# Tuning a helical minibinder against a TlpA family reductase

The target is a TlpA family protein disulfide reductase from Chitinophaga: MNAFVMIWSFWMAAAVTRVSPAELESRLNRTDSPVVVNLWATWCAPCVEELPYFEKAAKKYPGVKFIYLSLDLDDAYPHQINAFIQKLGLTGEVWWMEESNANKYASIIDAQWKGSLPATLFIHPGKKYRKFVQGAMDEGAVMREVEWLVKNKSY

The starting minibinder has 75 residues: GDDEHSSLYHLQFFLEFIRLVKKAAKNGDKELLKEVIKEFLEFVKKNPDNEVAREAAKQFLEFLKKVIKEMKKAQ

Structure prediction before any mutation:
């Protein structure tokens, strides 16, 4: 493998990732680590306002995978989403849900989701732990949920 | 049942209203913007007790304020 190919691979890893509902489900089912999935959109002020709290939690708990799942329509993919990644300094993974019809993926997130933004899914596959929070979260709430996610035991 | 499907349906429509506001702003199309606002308000009015629709209305109005501010700067 030549140096040109390695440079391209490294560069492409920094961009927003397009996911289908099937890819979302598959990727969430394969993870063994605790995961936070935050549902957001670039136009959603309360979504954008809470993202720094999740980034602070990401720095404190590096063993937790943070996924910022954008529900923007395709006019924002990839350029507007990438601009927000840069502006906010997001270090977690940013995925774009390519399916605009939430009925096709809502059950993958949580069957009780009412379709409002923001919303956050906290899962630990190895411990069978799952919590879904609908609505904006302040910094204390984010930290408490991530701490509980990490410290919750499975028998 | 139908209320749960209605909530996800409201998200779909809300996302499309956002797209149309962006399009109107990009093109300076004041007539499209007026029509989109009118249709959004009719949509919310049809669902007065729907919490998702009320939250969407708040977020739409906040986004609309940003769009109008940006359009004024472009003058």
């Amino acid at each position: 493998m030549n140096a040109f190919v390695m440079i391209w691979s490294f560069w492409m890893a920094a961009a927003v990732t397009r996911v289908s509902p099937a890819e979302l489900e598959s990727r969430l089912n394969r993870t063994d680590s605790p995961v936070v999935v935050n549902l957001w959109a670039t136009w959603c002020a309360p979504c954008v306002e809470e993202l720094p709290y999740f980034e602070k939690a990401a720095k404190k708990y590096p063993g937790v995978k943070f996924i910022y799942l954008s529900l923007d329509l395709d006019d924002a993919y990839p350029h507007q989403i990438n601009a927000f990644i840069q502006k906010l300094g997001l270090t977690g993974e940013v995925w774009w849900m390519e399916e605009s019809n939430a009925n096709k993926y809502a059950s993958i997130i949580d069957a009780q989701w009412k379709g409002s933004l923001p919303a956050t899914l906290f899962i630990h596959p190895g411990k069978k732990y799952r919590k879904f929070v609908q609505g904006a979260m302040d910094e204390g709430a984010v930290m408490r949920e991530v701490e509980w996610l990490v410290k919750n035991k499975s028998y | 049942g139908d209320d749960e499907h209605s909530s996800l349906y409201h998200l779909q429509f809300f996302l499309e209203f956002i797209r149309l506001v962006k399009k109107a702003a990009k093109n300076g199309d004041k007539e499209l913007l007026k029509e989109v606002i009118k249709e959004f308000l009719e949509f919310v009015k049809k669902n007065p007790d729907n919490e998702v629709a009320r939250e969407a209305a708040k977020q739409f109005l906040e986004f609309l304020k940003k769009v109008i501010k940006e359009m004024k700067k472009a003058q």

Binder helices 1 and 3 face a site comprising target W43 to P46, L71 to D75, S100 to A106, and the loop from W113 to L117. All structures here are computed, so read every binding effect as a prediction, not a measurement.

Each trial mutates the incumbent, the best design so far. Mutated positions belong to the binder, and the residues they touch belong to the target.

## Helix 1 and the W113 loop

Trial 1 makes two mutations, L to F at position 8 and I to V at position 18. L8 rests against N103, A106 and W113, and I18 against W43. With these built in, the target is predicted to find a far looser partner. No reliable complex emerges, so contacts cannot explain why.

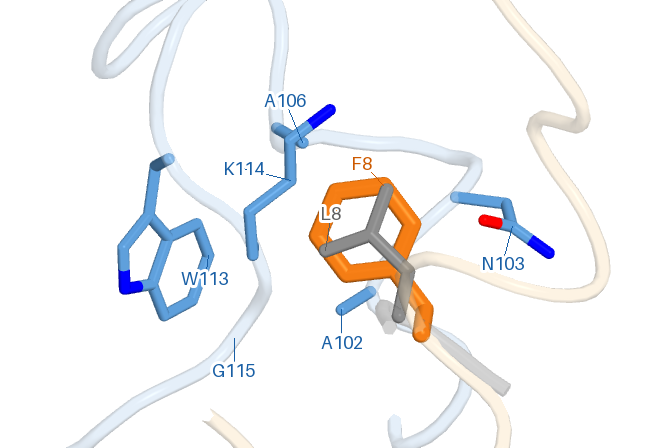
L to F at position 8 near target N103, A106 and W113, with the old side chain gray, the new one orange and target residues blue. Throughout, dashed lines are the polar contacts of just the one model drawn; the description keeps to bonds found in a majority of the models.

Trial 2 combines S to P at position 7, which touches K114, with L to F at position 8 again. The change seems to do little to predicted binding, and the incumbent stays. P7 keeps K114, while F8 additionally reaches A102, K114 and G115. The ring apparently fits here, without net benefit.

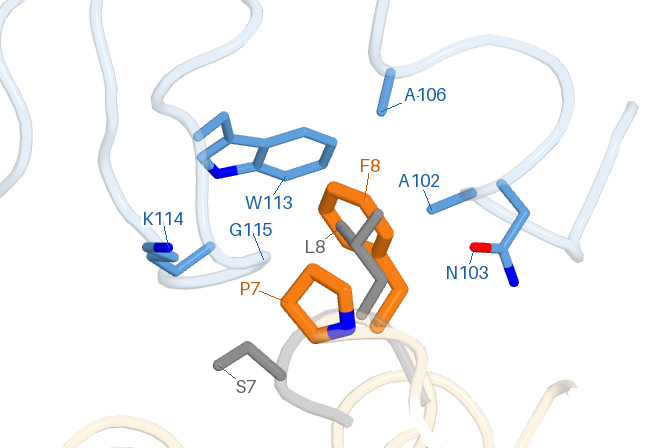
S to P at position 7 and L to F at position 8, beside target N103, W113 and K114.

## The W43 and L73 face

Trial 3 tries E to T at position 16, which contacts L73, and E to Y at position 62, which grazes A45. The pair is expected to weaken binding greatly. The model cannot place the binder with confidence, leaving the cause open.

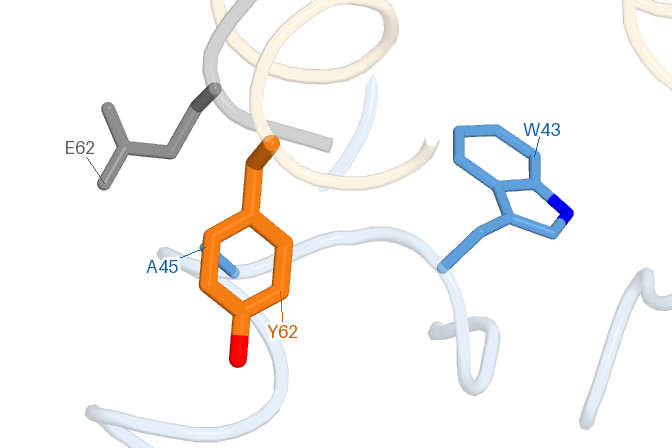
E to Y at position 62, near target W43 and A45.

Trial 4 changes Q to R at position 12, against N101, and F to M at position 63, against W43. The binder likely ranks far below the incumbent in predicted affinity. R12 only brushes S100 and N101, and M63 hardly reaches W43. Both flexible replacements may fit less snugly.

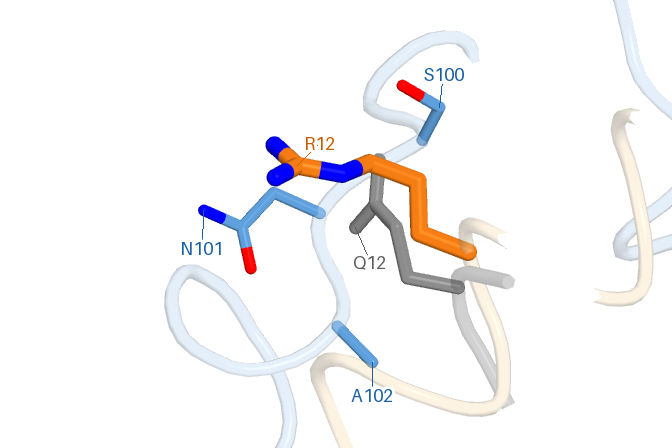
Q to R at position 12, near target S100, N101 and A102.

Trial 5 introduces Q to Y at position 12, beside N101, and F to W at position 14, beside W43. The computed effect on binding is a large reduction. Added bulk may crowd the interface, but there is no trustworthy pose to confirm this.

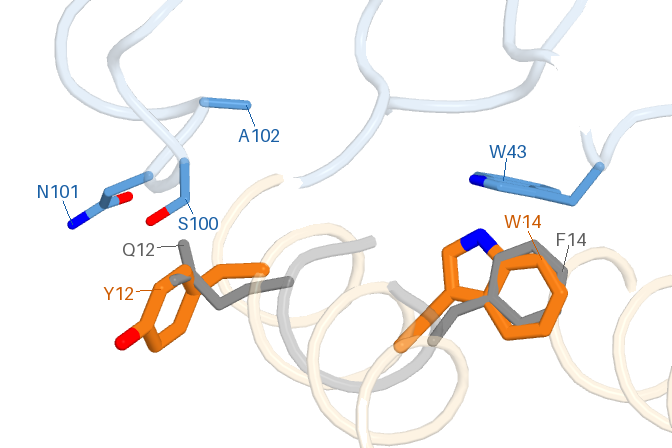
Q to Y at position 12 and F to W at position 14, with target N101 and W43.

Trial 6 pairs F to G at position 14, the W43 contact, with R to K at position 19, which touches L73 and forms a salt bridge with D74. The complex is predicted to form far less readily, and its arrangement is uncertain. Glycine removes a ring and tends to destabilize helices, which may contribute.

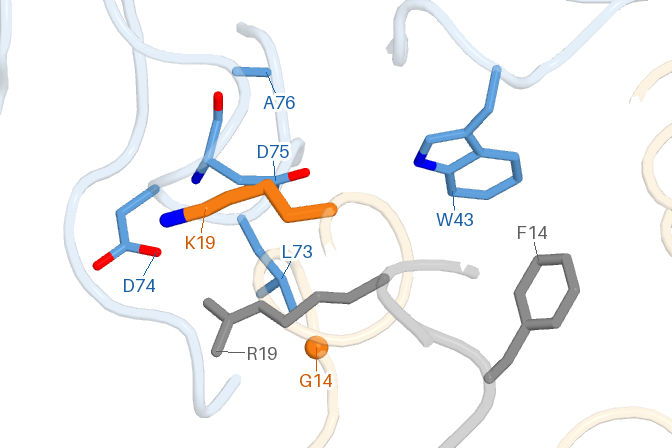
F to G at position 14 and R to K at position 19, laid onto the earlier design's pose near target W43, L73 and D74.

## Helix 3, from G115 to P46

Trial 7 takes S to P at position 7, next to K114, with A to L at position 56, which has no steady contact. The target is predicted to find this a tighter partner, and it becomes the incumbent. P7 still touches K114, and L56 just reaches G115. Leucine may fill spare space while proline stiffens the loop, but neither is tested alone.

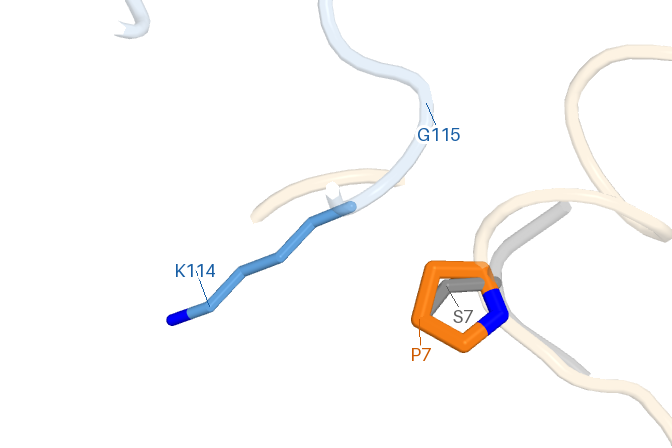
S to P at position 7, beside target K114 and G115.

Trial 8 makes Q to D at position 59 and L to A at position 61. Q59 lies against P46 and hydrogen-bonds to the L117 backbone, while L61 has no steady partner. The change seems to hurt modelled binding badly. D59 only skims P46 and L117, and A61 stays clear of the target. A short, charged group probably suits this nonpolar patch poorly.

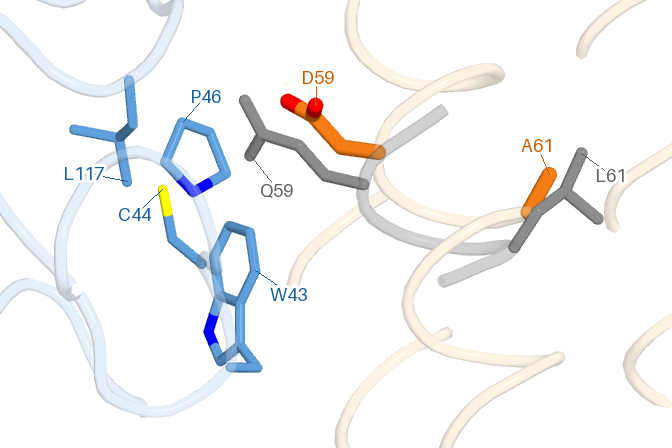
Q to D at position 59 and L to A at position 61, with target P46 and L117.

Trial 9 joins Q to N at position 59, beside P46 and L117, with K to E at position 22, which forms a salt bridge with D75 and a hydrogen bond with Q80. This is expected to weaken binding sharply. No dependable pose results, though repulsion between binder E22 and target D75 is plausible.

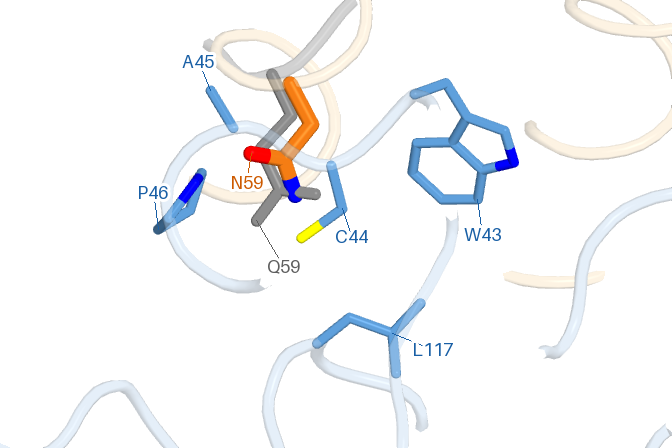
Q to N at position 59, near target W43, P46 and L117.

## Along helix 1

Trial 10 tests F to L at position 14, against W43, and R to I at position 19, against L73 and D74. The binder likely ranks below the incumbent in predicted binding. L14 and I19 retain W43 and L73 respectively, but the salt bridge disappears. Losing that bridge or the aromatic ring may contribute.

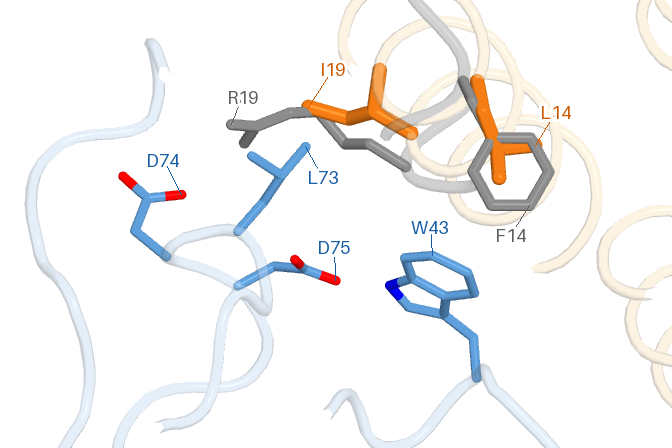
F to L at position 14 and R to I at position 19, with target W43, L73 and D74.

Trial 11 changes L to Q at position 11, on W113 and G115, and L to R at position 15, on W43 and L73. The predicted effect on binding is a steep reduction. Both keep their neighbors and add backbone hydrogen bonds, Q11 to G115 and R15 to L71 and S100. These probably cannot repay the cost of burying polar groups.

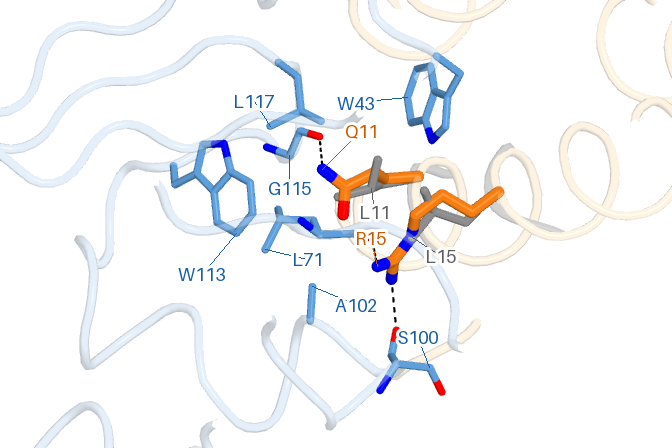
L to Q at position 11 and L to R at position 15, among target W43, L71, S100, W113 and G115.

Trial 12 makes one mutation, H to P at position 10, which has no lasting target contact. The complex is predicted to form more readily, and this design becomes the incumbent. P10 has no steady contact either, so the gain looks indirect. Proline can suit a helix's first turn and may help set its shape.

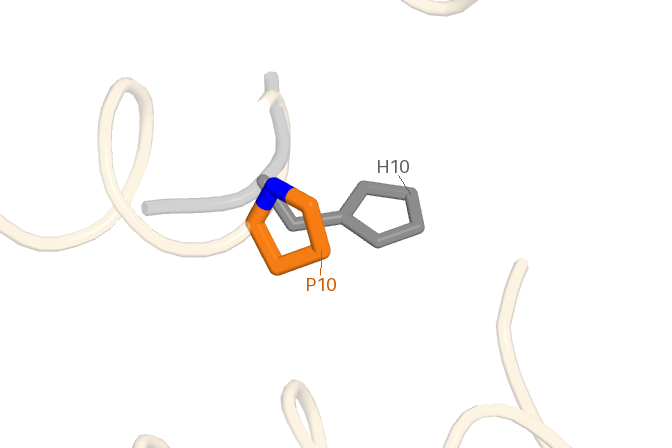
H to P at position 10, with no target residue close enough to draw.

## Helix 3 and the K114 loop

Trial 13 changes V to S at position 52, which sits against K114 and S116. The target is predicted to find this a looser partner. S52 hydrogen-bonds to the K114 backbone and binder E51 gains a salt bridge with K114, but binder L8 loses K114 and binder Q12 loses its bond to A102. Valine's nonpolar fit appears worth more than the new polar links.

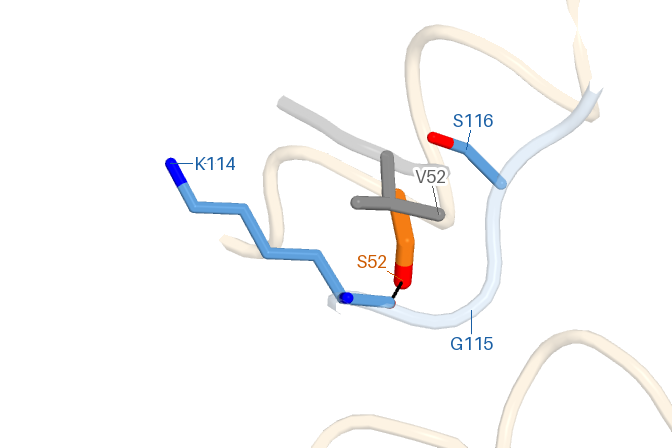
V to S at position 52, beside target K114, G115 and S116.

Trial 14 makes E to D at position 62, against A45, and F to L at position 63, against W43. The change seems to hurt computed binding. D62 scarcely meets A45 and L63 loses W43, suggesting that both are too short. Binder R19 and K22 also lose their links to D74 and Q80.

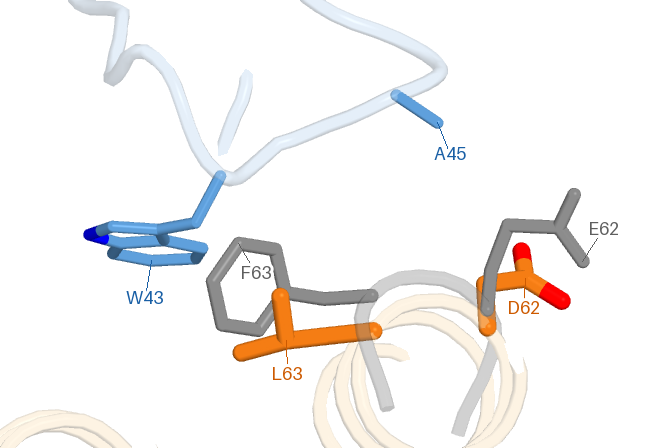
E to D at position 62 and F to L at position 63, near target A45 and W43.

Trial 15 combines L to M at position 8, which contacts A102, N103, W113 and K114, with L to D at position 56, which lightly touches W43, G115 and L117. This is expected to weaken binding severely. M8 merely grazes N103, D56 has no steady partner, and binder Y9 now meets N103 and K114. The binder appears to shift, perhaps to keep the new charge exposed.

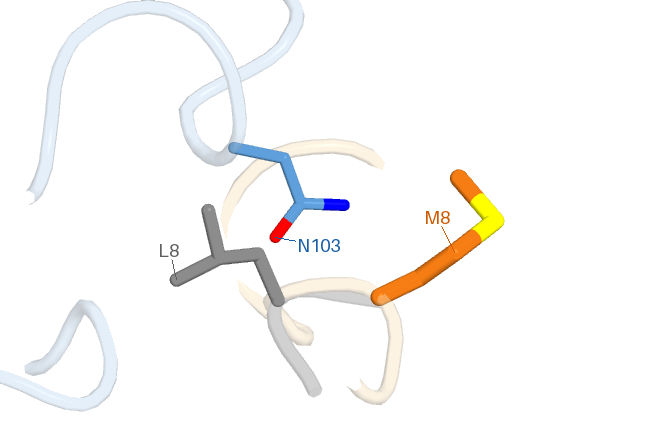
L to M at position 8 near target N103, with the old binder laid onto the new pose.

## Around W43

Trial 16 pairs I to V at position 18, on W43, with Q to I at position 59, which touches P46 and bonds to the L117 backbone. The binder likely ranks above the incumbent in predicted affinity, and replaces it. V18 keeps W43, while I59 nestles against W43, C44 and P46. Nonpolar contact plausibly outweighs the lost hydrogen bond and the loss of binder R19's bridge to D74, though neither mutation is isolated.

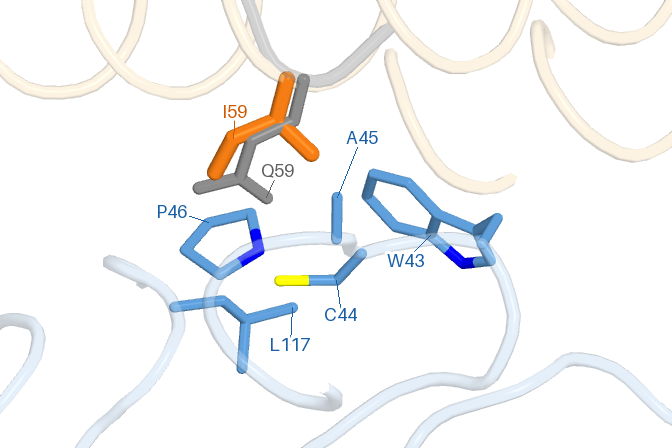
Q to I at position 59, beside target W43, C44 and P46.

Trial 17 tries P to Y at position 7, which brushes K114, and L to Y at position 15, against W43 and L73. The modelled effect on binding is a large reduction. Y7 lightly meets A106, W113 and K114, and Y15 keeps its neighbors while bonding to the L71 backbone. Binder L11 loses L117 and binder S6 its bond to N103, so the larger rings may displace helix 1.

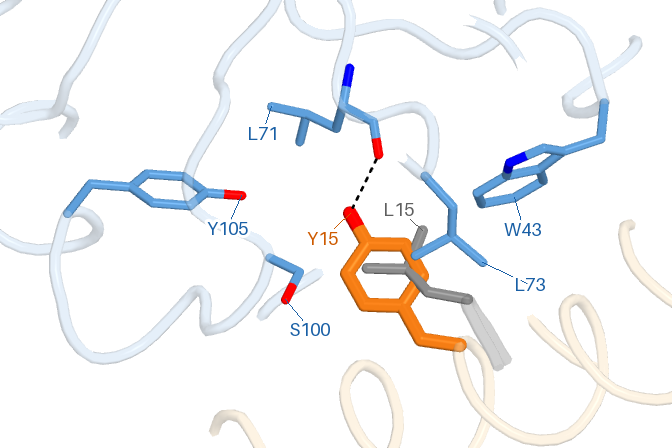
L to Y at position 15, among target W43, L71 and L73.

## The whole interface

The best design comes from trial 16 and carries P7, P10, V18, L56 and I59. It is predicted to bind far better than the start, with a confidently modelled interface.

Its sequence is: GDDEHSPLYPLQFFLEFVRLVKKAAKNGDKELLKEVIKEFLEFVKKNPDNEVARELAKIFLEFLKKVIKEMKKAQ

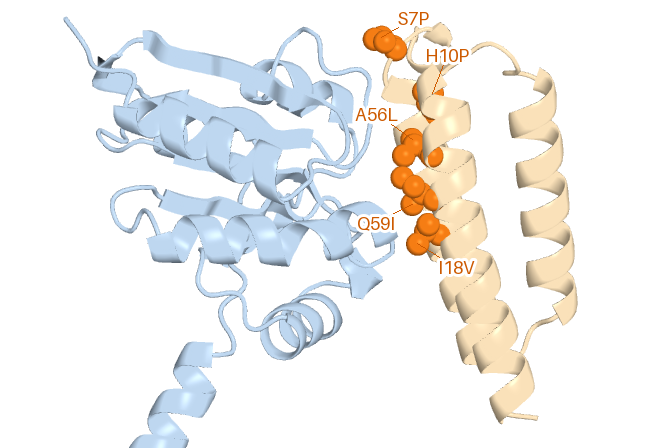
The final complex, with the target pale blue, the binder pale orange and side chains that differ from the start as orange spheres.

The predictions favor nonpolar cover for target W43, supplied by binder L15, V18, I59 and F63, with L15 also meeting L73. Along the target's W113 loop, they favor leucine at binder positions 8, 11 and 56 and valine at 52. Binder S6, Q12 and K22 provide polar links to target N103, the S100 and A102 backbone, and D75 and Q80. Proline at binder position 10 helps without steady contact, and every design that replaces binder F14 fares worse.

Although most mutations come in pairs, the predictions argue against short polar or acidic side chains at binder positions 52, 56 and 59, polar replacements at 11 and 15, and giving up the ring at 63. Above all, they disfavor trading a close nonpolar fit for an extra hydrogen bond.